# Designing a minibinder against a PTS EIIA type-2 domain-containing protein from Erysipelotrichales

Target sequence: MTFFSSSLFLANEDTPNRDDVLPLLCKSMEELEYVNEGFLTSVMIRETAASTAFGNIAIPHSMEMEALKTCIGVAISQKGIRWDNHIVHVVLLVALNKIDKQIFHDLYEALVDLFSKEDVMERMKECTTFAQFEHMICTSISYQEEETA

Starting binder sequence: MDDDDDEEDERRRRRRREFLIFMILNQLFDFRVYVENHGHVDEDDIEFFLFLIELLLELIKTKK

Co-folded model of the target and the binder:
């Protein structure tokens, strides 16, 4: 998966609430010029209209496919992040460029499959570095493919 | 080994199905708001919307 990056990864920062973590991830994306100014506002309006939290994971995104370059920002929190009526431990902020729309649909199924596994979610809570996160993604995908073959 | 995995596999399939439905509903909501804000949609967006509807109906109708 080429949309993840160490520059867009946070682990156990002081982010007790959604409104603490989203600005940090969006700021990183703006600094890298992957999104324009106003992306945070778009994401927060979308999240307020209909929460993207499912269990212990949230997948915030904007209303439109307005990213300059498709990327996924990751925040991991062992303590959890208050997200409306949920406590989430994994946040995947998605910035999508329209050119990648079709490829990203395939990614959605992979993300759903991966983060539906309770053991993956428990190990994800313990990630403190991007290298650990990336290793767990790669290992979990390889293990899953062997199991389902 | 296979016997011990049945309950875990069923829980995983149910969570996966529910999560996928949740994701599709979020995308359908995004589509509705987009149309409300812009008053029109591209042909590609309509095709994608219909694809999501078909996928949602299949997920609701079946446990496969």
């Amino acid at each position: 998966m080429t949309f993840f990056s160490s520059s867009l990864f946070l682990a156990n920062e002081d982010t007790p609430n959604r409104d603490d973590v989203l600005p940090l991830l969006c700021k990183s994306m703006e600094e890298l010029e992957y999104v324009n100014e106003g992306f945070l506002t778009s994401v927060m309006i979308r999240e307020t209209a209909a929460s993207t939290a499912f269990g212990n994971i949230a997948i915030p995104h904007s209303m439109e496919m307005e990213a300059l370059k498709t990327c996924i920002g990751v925040a991991i929190s062992q303590k959890g992040i208050r997200w409306d009526n949920h406590i989430v431990h994994v946040v995947l902020l998605v910035a999508l460029n329209k050119i990648d729309k079709q490829i990203f649909h395939d990614l959605y199924e992979a993300l759903v499959d991966l983060f539906s596994k309770e053991d993956v979610m428990e190990r994800m809570k313990e990630c403190t570095t991007f290298a650990q996160f990336e290793h767990m993604i790669c290992t979990s995908i390889s293990y899953q493919e062997e199991e389902t073959a | 080994m296979d016997d011990d995995d049945d309950e875990e596999d069923e829980r995983r399939r149910r969570r996966r199905r529910e999560f996928l439905i949740f994701m599709i509903l979020n995308q359908l909501f995004d589509f509705r708001v987009y149309v409300e804000n812009h008053g029109h949609v591209d042909e590609d967006d309509i095709e994608f919307f219909l694809f999501l509807i078909e996928l949602l109906l299949e997920l609701i109708k079946t446990k496969k």

The site on the target combines a nonpolar patch (F54, I57, I59, Y108, V112) with loop residues H61 to M65 and charged groups such as R46, K101 and D113. The 64-residue binder has two helices and starts with most of its contacts on helix 1.

All structures and binding effects here are computed, and only experiments could confirm them. Each round modifies the current lead, the best design so far, and is compared with it.

## Round 1: R12H

Binder R12, on helix 1, has no lasting contact with the target. What does histidine do here?

Prediction: R12H is favored by the calculation and enters the current lead. H12 hydrogen-bonds to the backbone of target D113 and rests against S116 and K117. A compact ring may settle here more readily than a flexible arginine.

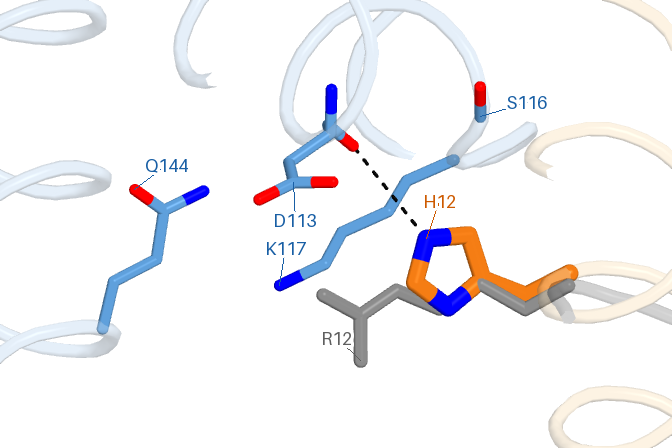
R12H, with the old side chain in gray, the new one in orange, and target D113, S116, K117 and Q144 in blue. These views use one predicted model apiece and draw its polar contacts as dashes; the discussion ignores those that don't recur across predictions.

## Round 2: F19M

Binder F19 lies against target F54, I57, I59 and V112. How does methionine compare?

Prediction: The substitution is predicted to be neutral, and F19 stays. M19 keeps target F54 and V112 and trades the isoleucines for F115 and S116, perhaps an even exchange.

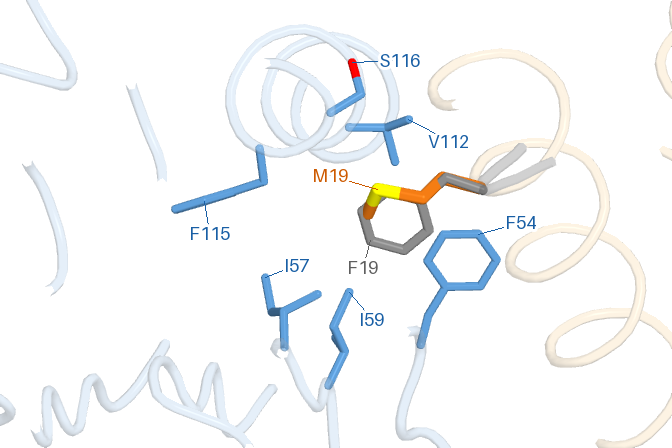
F19M among target F54, I57, I59, V112 and F115.

## Round 3: R16E

Binder R16 forms a salt bridge with target D113. What follows from reversing its charge?

Prediction: R16E scores below the current lead. E16 touches target S116 and K117, but the bridge is gone, as is binder H12's backbone hydrogen bond. Acidic D113 probably makes a poor neighbor for glutamate.

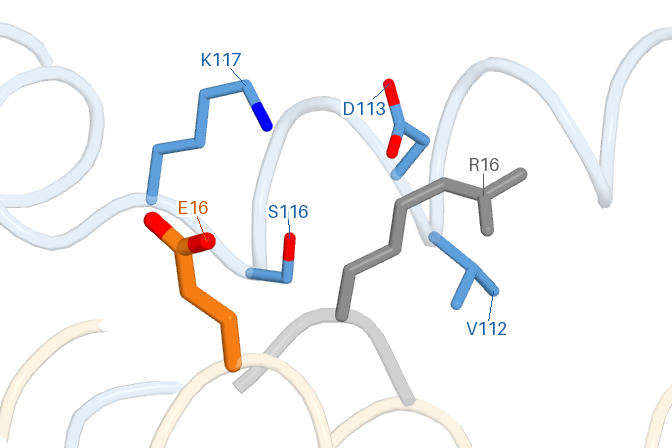
R16E near target D113, S116 and K117.

## Round 4: N26S, Q27E, L52F, L59I

On helix 1, N26 hydrogen-bonds to target R46 and Q27 touches target Y108. On helix 2, L52 and L59 have no consistent partners. What happens when all four change?

Prediction: The combination is far superior by the score and becomes the current lead. The binder shifts position. S26 hydrogen-bonds to target R46 and the backbone of A50 and S51, while E27 forms a salt bridge with target R46 and a hydrogen bond to H61.

Binder F52 now meets target H61, F104 and Y108, and binder I59 meets target Y108 and E109. Charge pairing and added nonpolar burial plausibly both help, but no single substitution can take the credit.

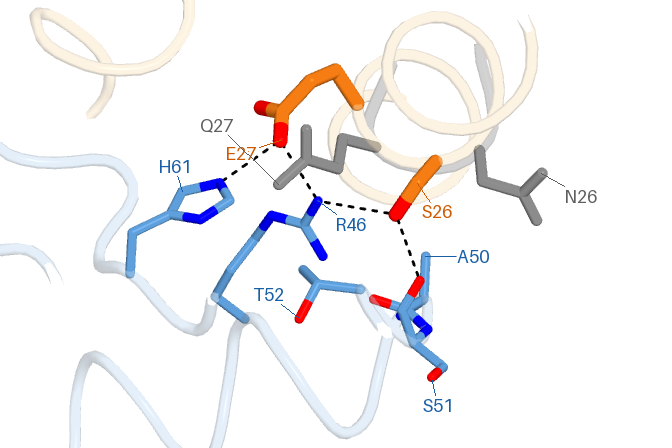
N26S and Q27E near target R46, A50, S51 and H61, with the old binder overlaid on the new pose.

## Round 5: H12D, F19W, I46R, F49I

Binder H12 bonds to target D113's backbone, F19 occupies the nonpolar patch, and I46 and F49 touch target M63. How does this set of replacements fare?

Prediction: It is strongly disfavored by the calculation. W19 keeps the patch, but D12 only grazes the target, and binder R46 and I49 disengage. The backbone hydrogen bonds from binder residues 47 to 49 to target M63 disappear, a likely part of the cost.

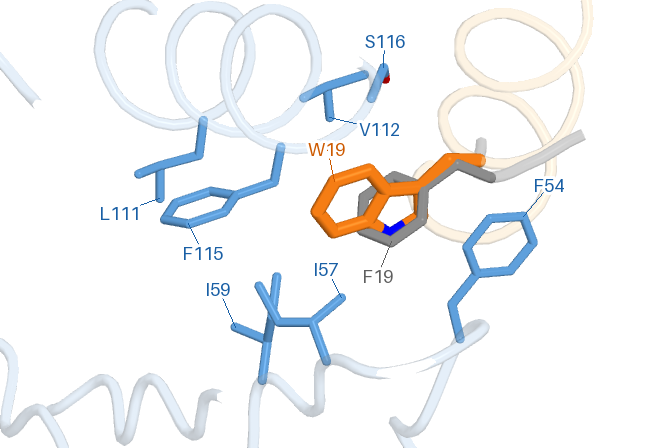
F19W among target F54, I57, I59, V112 and F115.

## Round 6: F19M

Binder F19 still contacts target F54, I57, I59 and V112. What does methionine do in the shifted pose?

Prediction: This time it is predicted to be deleterious. M19 retains only target F54, without the replacement contacts of round 2. The effect of a substitution apparently depends on the surrounding pose.

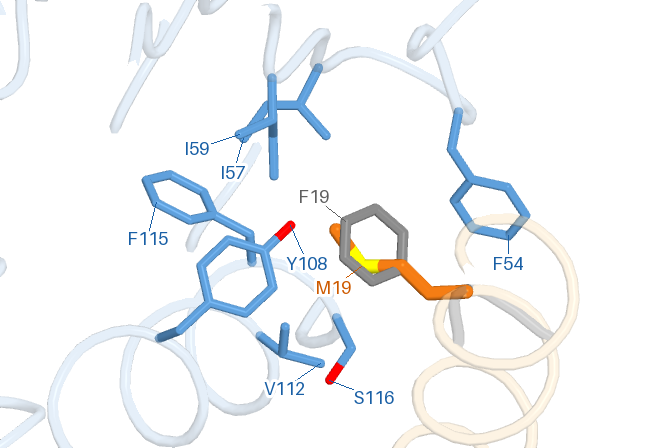
F19M with target F54, I57, I59, Y108 and V112.

## Round 7: K64N

The binder's terminal K64 brushes target D113, Q144 and T148. Does asparagine change anything?

Prediction: K64N scores about level with the current lead and is not kept. N64 finds no regular partner, suggesting that this end contributes little.

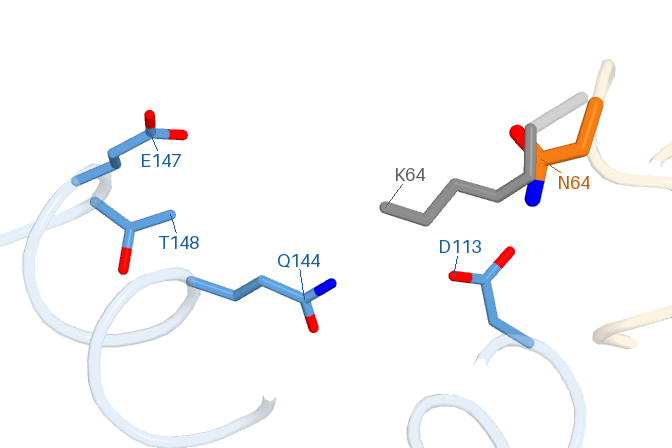
K64N near target D113, Q144 and T148.

## Round 8: R15K, S26G, Y34M, K64E

Binder R15 pairs with target E118, S26 bonds to target R46, A50 and S51, Y34 touches target M63, and K64 is peripheral. What do these substitutions do together?

Prediction: The variant is inferior by the score. K15 loses the salt bridge and G26 the hydrogen bonds, although M34 still reaches target M63. Binder D42 and D44 also approach the like charge of target E64. These polar changes may share the blame.

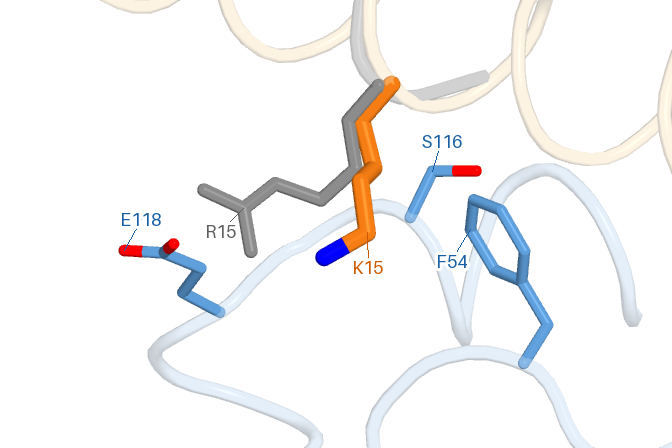
R15K beside target F54, S116 and E118.

## Round 9: F22H

Binder F22 covers target loop residues T52, A53 and F54. How does a polar ring compare?

Prediction: F22H is disfavored by the calculation. H22 hydrogen-bonds to the backbone of target S51 and A53, yet binder E47 and F48 lose their backbone bonds to target M63. New hydrogen bonds may not repay the cost of burying a polar group and loosening contacts elsewhere.

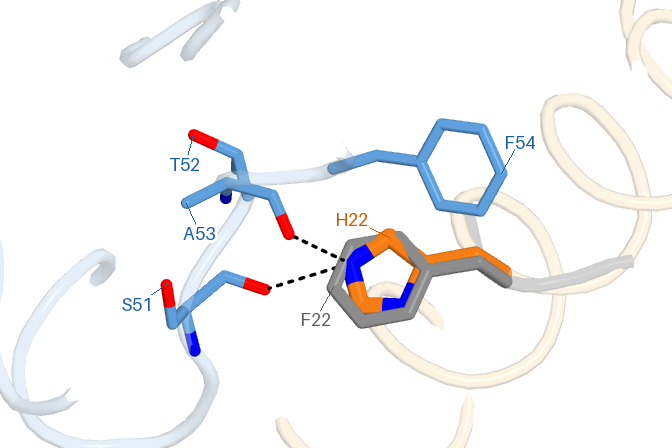
F22H against target S51, T52, A53 and F54.

## Round 10: Y34M

Binder Y34 leans on target M63. What does methionine do when introduced alone?

Prediction: Y34M scores far below the current lead. M34 loses contact, the binder moves, and its R15 parts from target E118. Tyrosine may steady the pose, though M34 keeps its contact in round 8, where the penalty is smaller, so context seems to matter.

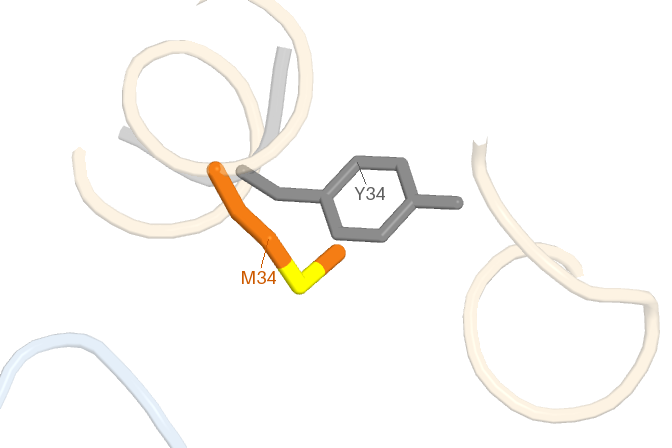
Y34M, with the old binder overlaid on the new pose.

## Round 11: R15F, F49Y, L56Y, I59T

Binder R15 pairs with target E118, and F49 holds target M63. Binder L56 skims target Y108, while binder I59 rests on Y108 and E109. What comes of three new rings and a threonine?

Prediction: The set is predicted to be strongly deleterious. In a shifted pose, F15 touches target F54 and S116, Y49 hardly reaches M63, and Y56 and T59 lack partners. Losing both a salt bridge and helix 2 packing is a plausible cause.

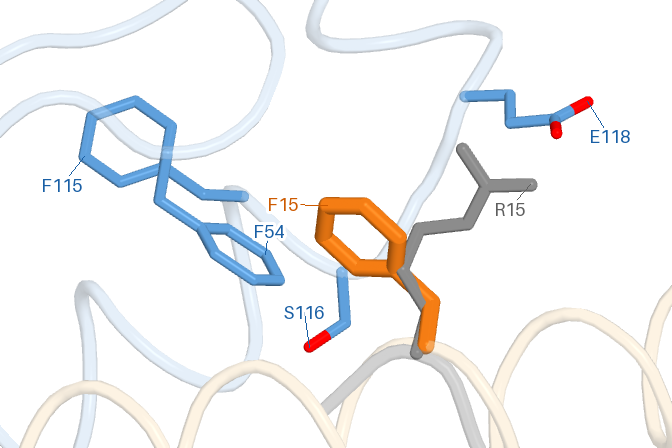
R15F near target F54, S116 and E118.

## Round 12: I59K

Binder I59 sits against target Y108 and E109. How does lysine fare beside that acid?

Prediction: I59K is far inferior by the score. K59 does form a salt bridge with target E109, but leaves Y108. The pose shifts, and binder E27 loses its bridge to target R46. Nonpolar packing seems more valuable here than an added charge pair.

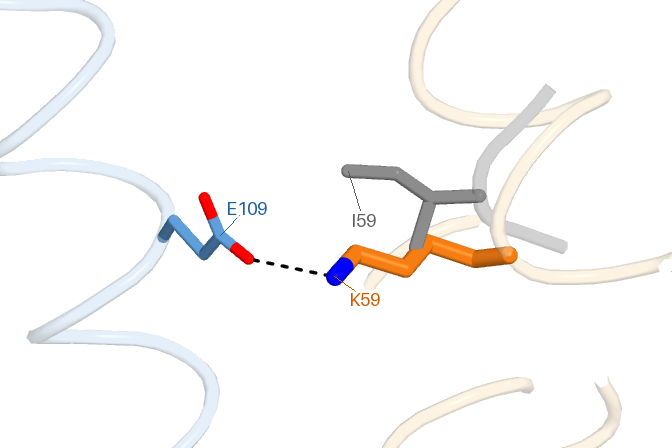
I59K beside target E109, with the old binder overlaid on the new pose.

## Round 13: R15H, F22Y, F52N, E58R

Binder R15 pairs with target E118, F22 covers target T52 to F54, F52 meets target H61, F104 and Y108, and E58 bonds to target H105. What is the joint effect of replacing them?

Prediction: The calculation strongly disfavors the set, and the binder moves. H15 and Y22 find backbone hydrogen bonds, but N52 keeps only target Y108 and R58 scarcely reaches H105. Lost aromatic packing may contribute, though it is not isolated.

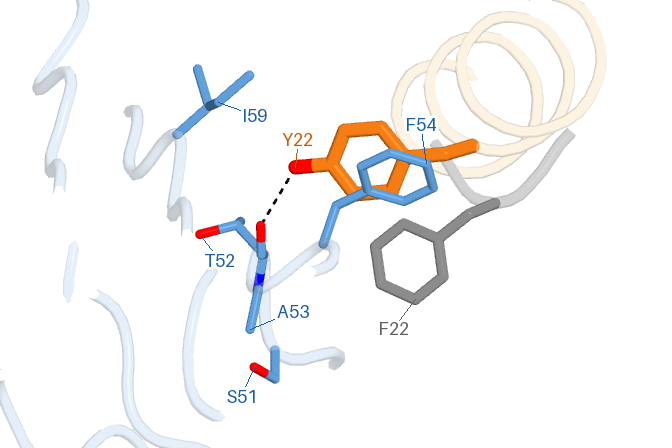
F22Y beside target T52, A53 and F54.

## Round 14: F51Y

Binder F51 nestles among target M65, L96, K101 and F104. What difference does a hydroxyl make?

Prediction: F51Y scores far below the current lead. Y51 hydrogen-bonds to the backbone of target K101 but gives up M65, L96 and F104. This largely nonpolar pocket probably cannot accommodate the hydroxyl.

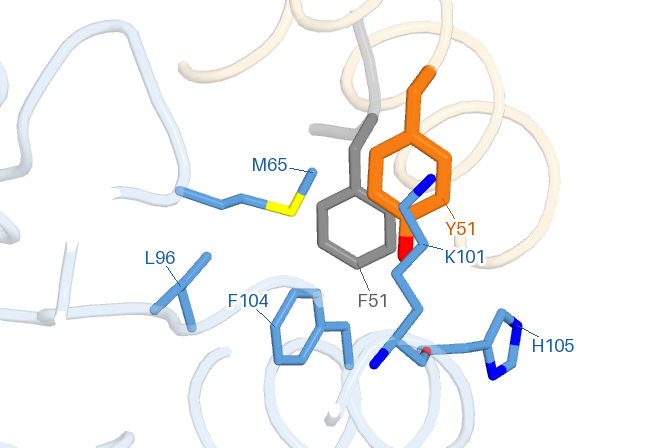
F51Y with target M65, L96, K101 and F104.

## Round 15: I59L

Binder I59 contacts target Y108 and E109. What if the original leucine returns?

Prediction: The reversal is predicted to be neutral, and isoleucine stays. L59 touches the same residues, suggesting that either aliphatic side chain serves and that round 4's gain does not depend on L59I.

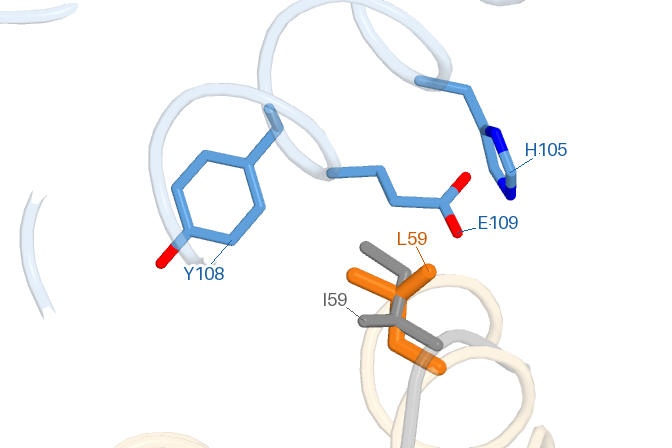
I59L near target H105, Y108 and E109.

## Round 16: I46W

Binder I46, early in helix 2, touches target M63. How does a much larger side chain fare?

Prediction: I46W is predicted to be highly deleterious. W46 makes no lasting contact, and binder E47 and F48 lose their backbone bonds to target M63. Its bulk may keep this segment from seating against the loop.

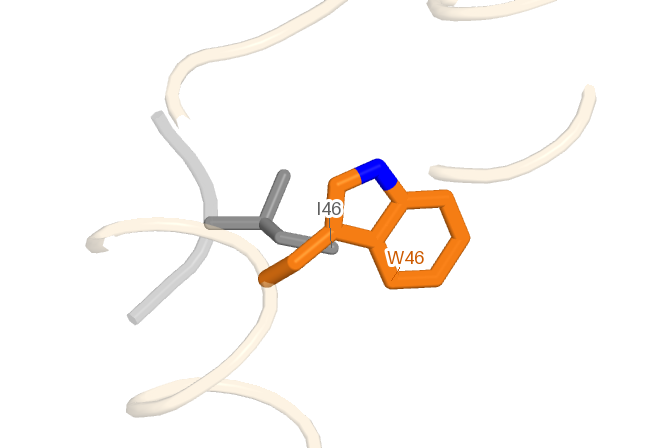
I46W, with the old binder overlaid on the new pose.

## Round 17: H12Y, I21T, D30A, L55W

Binder H12 bonds to target D113, I21 has no partner, D30 pairs with target R46, and L55 lies on target F104, H105 and Y108. Where does this combination land?

Prediction: It is far inferior by the score. Y12 lacks the backbone hydrogen bond, A30 cannot form the salt bridge, and W55 trades target F104 for E109. Any of these could contribute, while T21 remains off the interface.

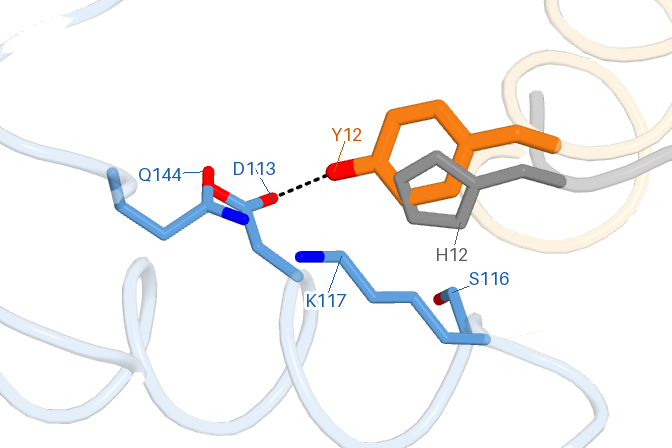
H12Y near target D113, S116 and K117.

## Round 18: R15Q, F31L, F48Y, F52T

Binder R15 pairs with target E118, and F31 grazes target M63. Binder F48 spans target H61 to M65, V94 and L96, while F52 meets target H61, F104 and Y108. What happens on replacing these?

Prediction: The variant is heavily disfavored by the calculation. The pose changes, Y48 touches only target M65, L96 and K101, and T52 bonds to target H105 but leaves H61 and F104. Q15 replaces the salt bridge with a hydrogen bond. Disrupted aromatic packing on helix 2 is a likely contributor.

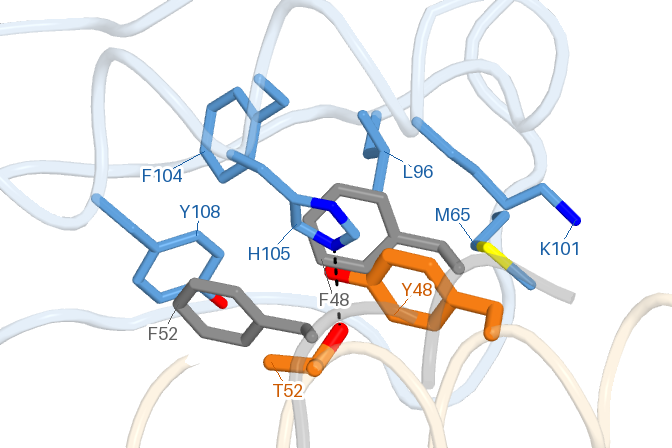
F48Y and F52T near target M65, L96, K101, H105 and Y108, with the old binder overlaid on the new pose.

## Round 19: F51I

Binder F51 contacts target M65, L96, K101 and F104. How does a smaller nonpolar residue compare?

Prediction: F51I scores far below the current lead. I51 touches only target K98. Together with F51Y, this suggests that the pocket needs both phenylalanine's reach and its nonpolar tip.

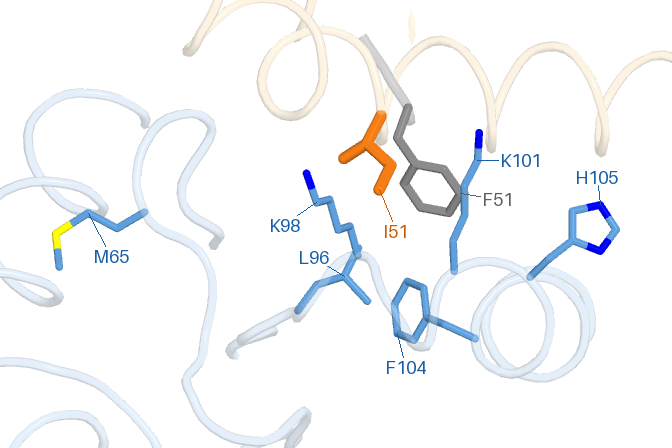
F51I with target M65, L96, K98, K101 and F104.

## The resulting design and what the target wants

The best design overall comes from round 4. It carries R12H, N26S, Q27E, L52F and L59I, scores far above the start, and has a confidently predicted interface.

Final sequence: MDDDDDEEDERHRRRRREFLIFMILSELFDFRVYVENHGHVDEDDIEFFLFFIELLLEIIKTKK

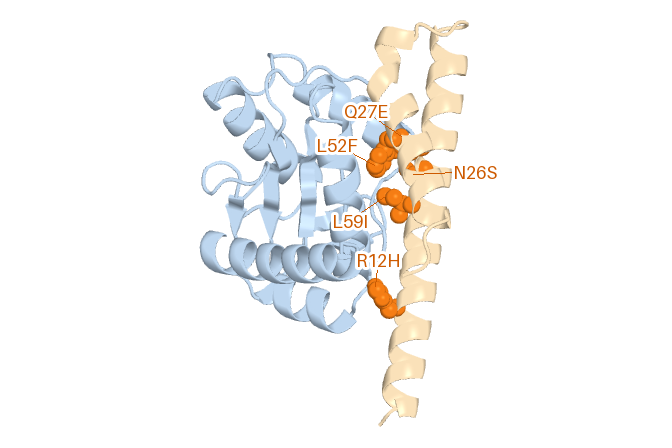
The final complex, with the target pale blue, the binder pale orange, and side chains that differ from the start as orange spheres.

On binder helix 1, the predictions favor phenylalanines at 19 and 22 around target F54, and tyrosine at 34 against target M63. They also favor histidine at 12 for target D113's backbone, and arginine at 16, which pairs with target E109 in the final pose. Binder R15 pairs with target E118, and binder S26, E27 and D30 surround target R46, although these four positions are varied only in combinations.

On helix 2, the predictions favor nonpolar packing: isoleucine at 46, phenylalanine at 51, and isoleucine or leucine at 59. Grouped substitutions also support keeping binder F48, F49, F52 and L55, with the backbone of residues 47 to 49 bonded to target M63.

They disfavor an acid at binder position 16, tryptophan at 46, and polar replacements at 22, 51 or 59 that gain a hydrogen bond or salt bridge at the expense of existing packing.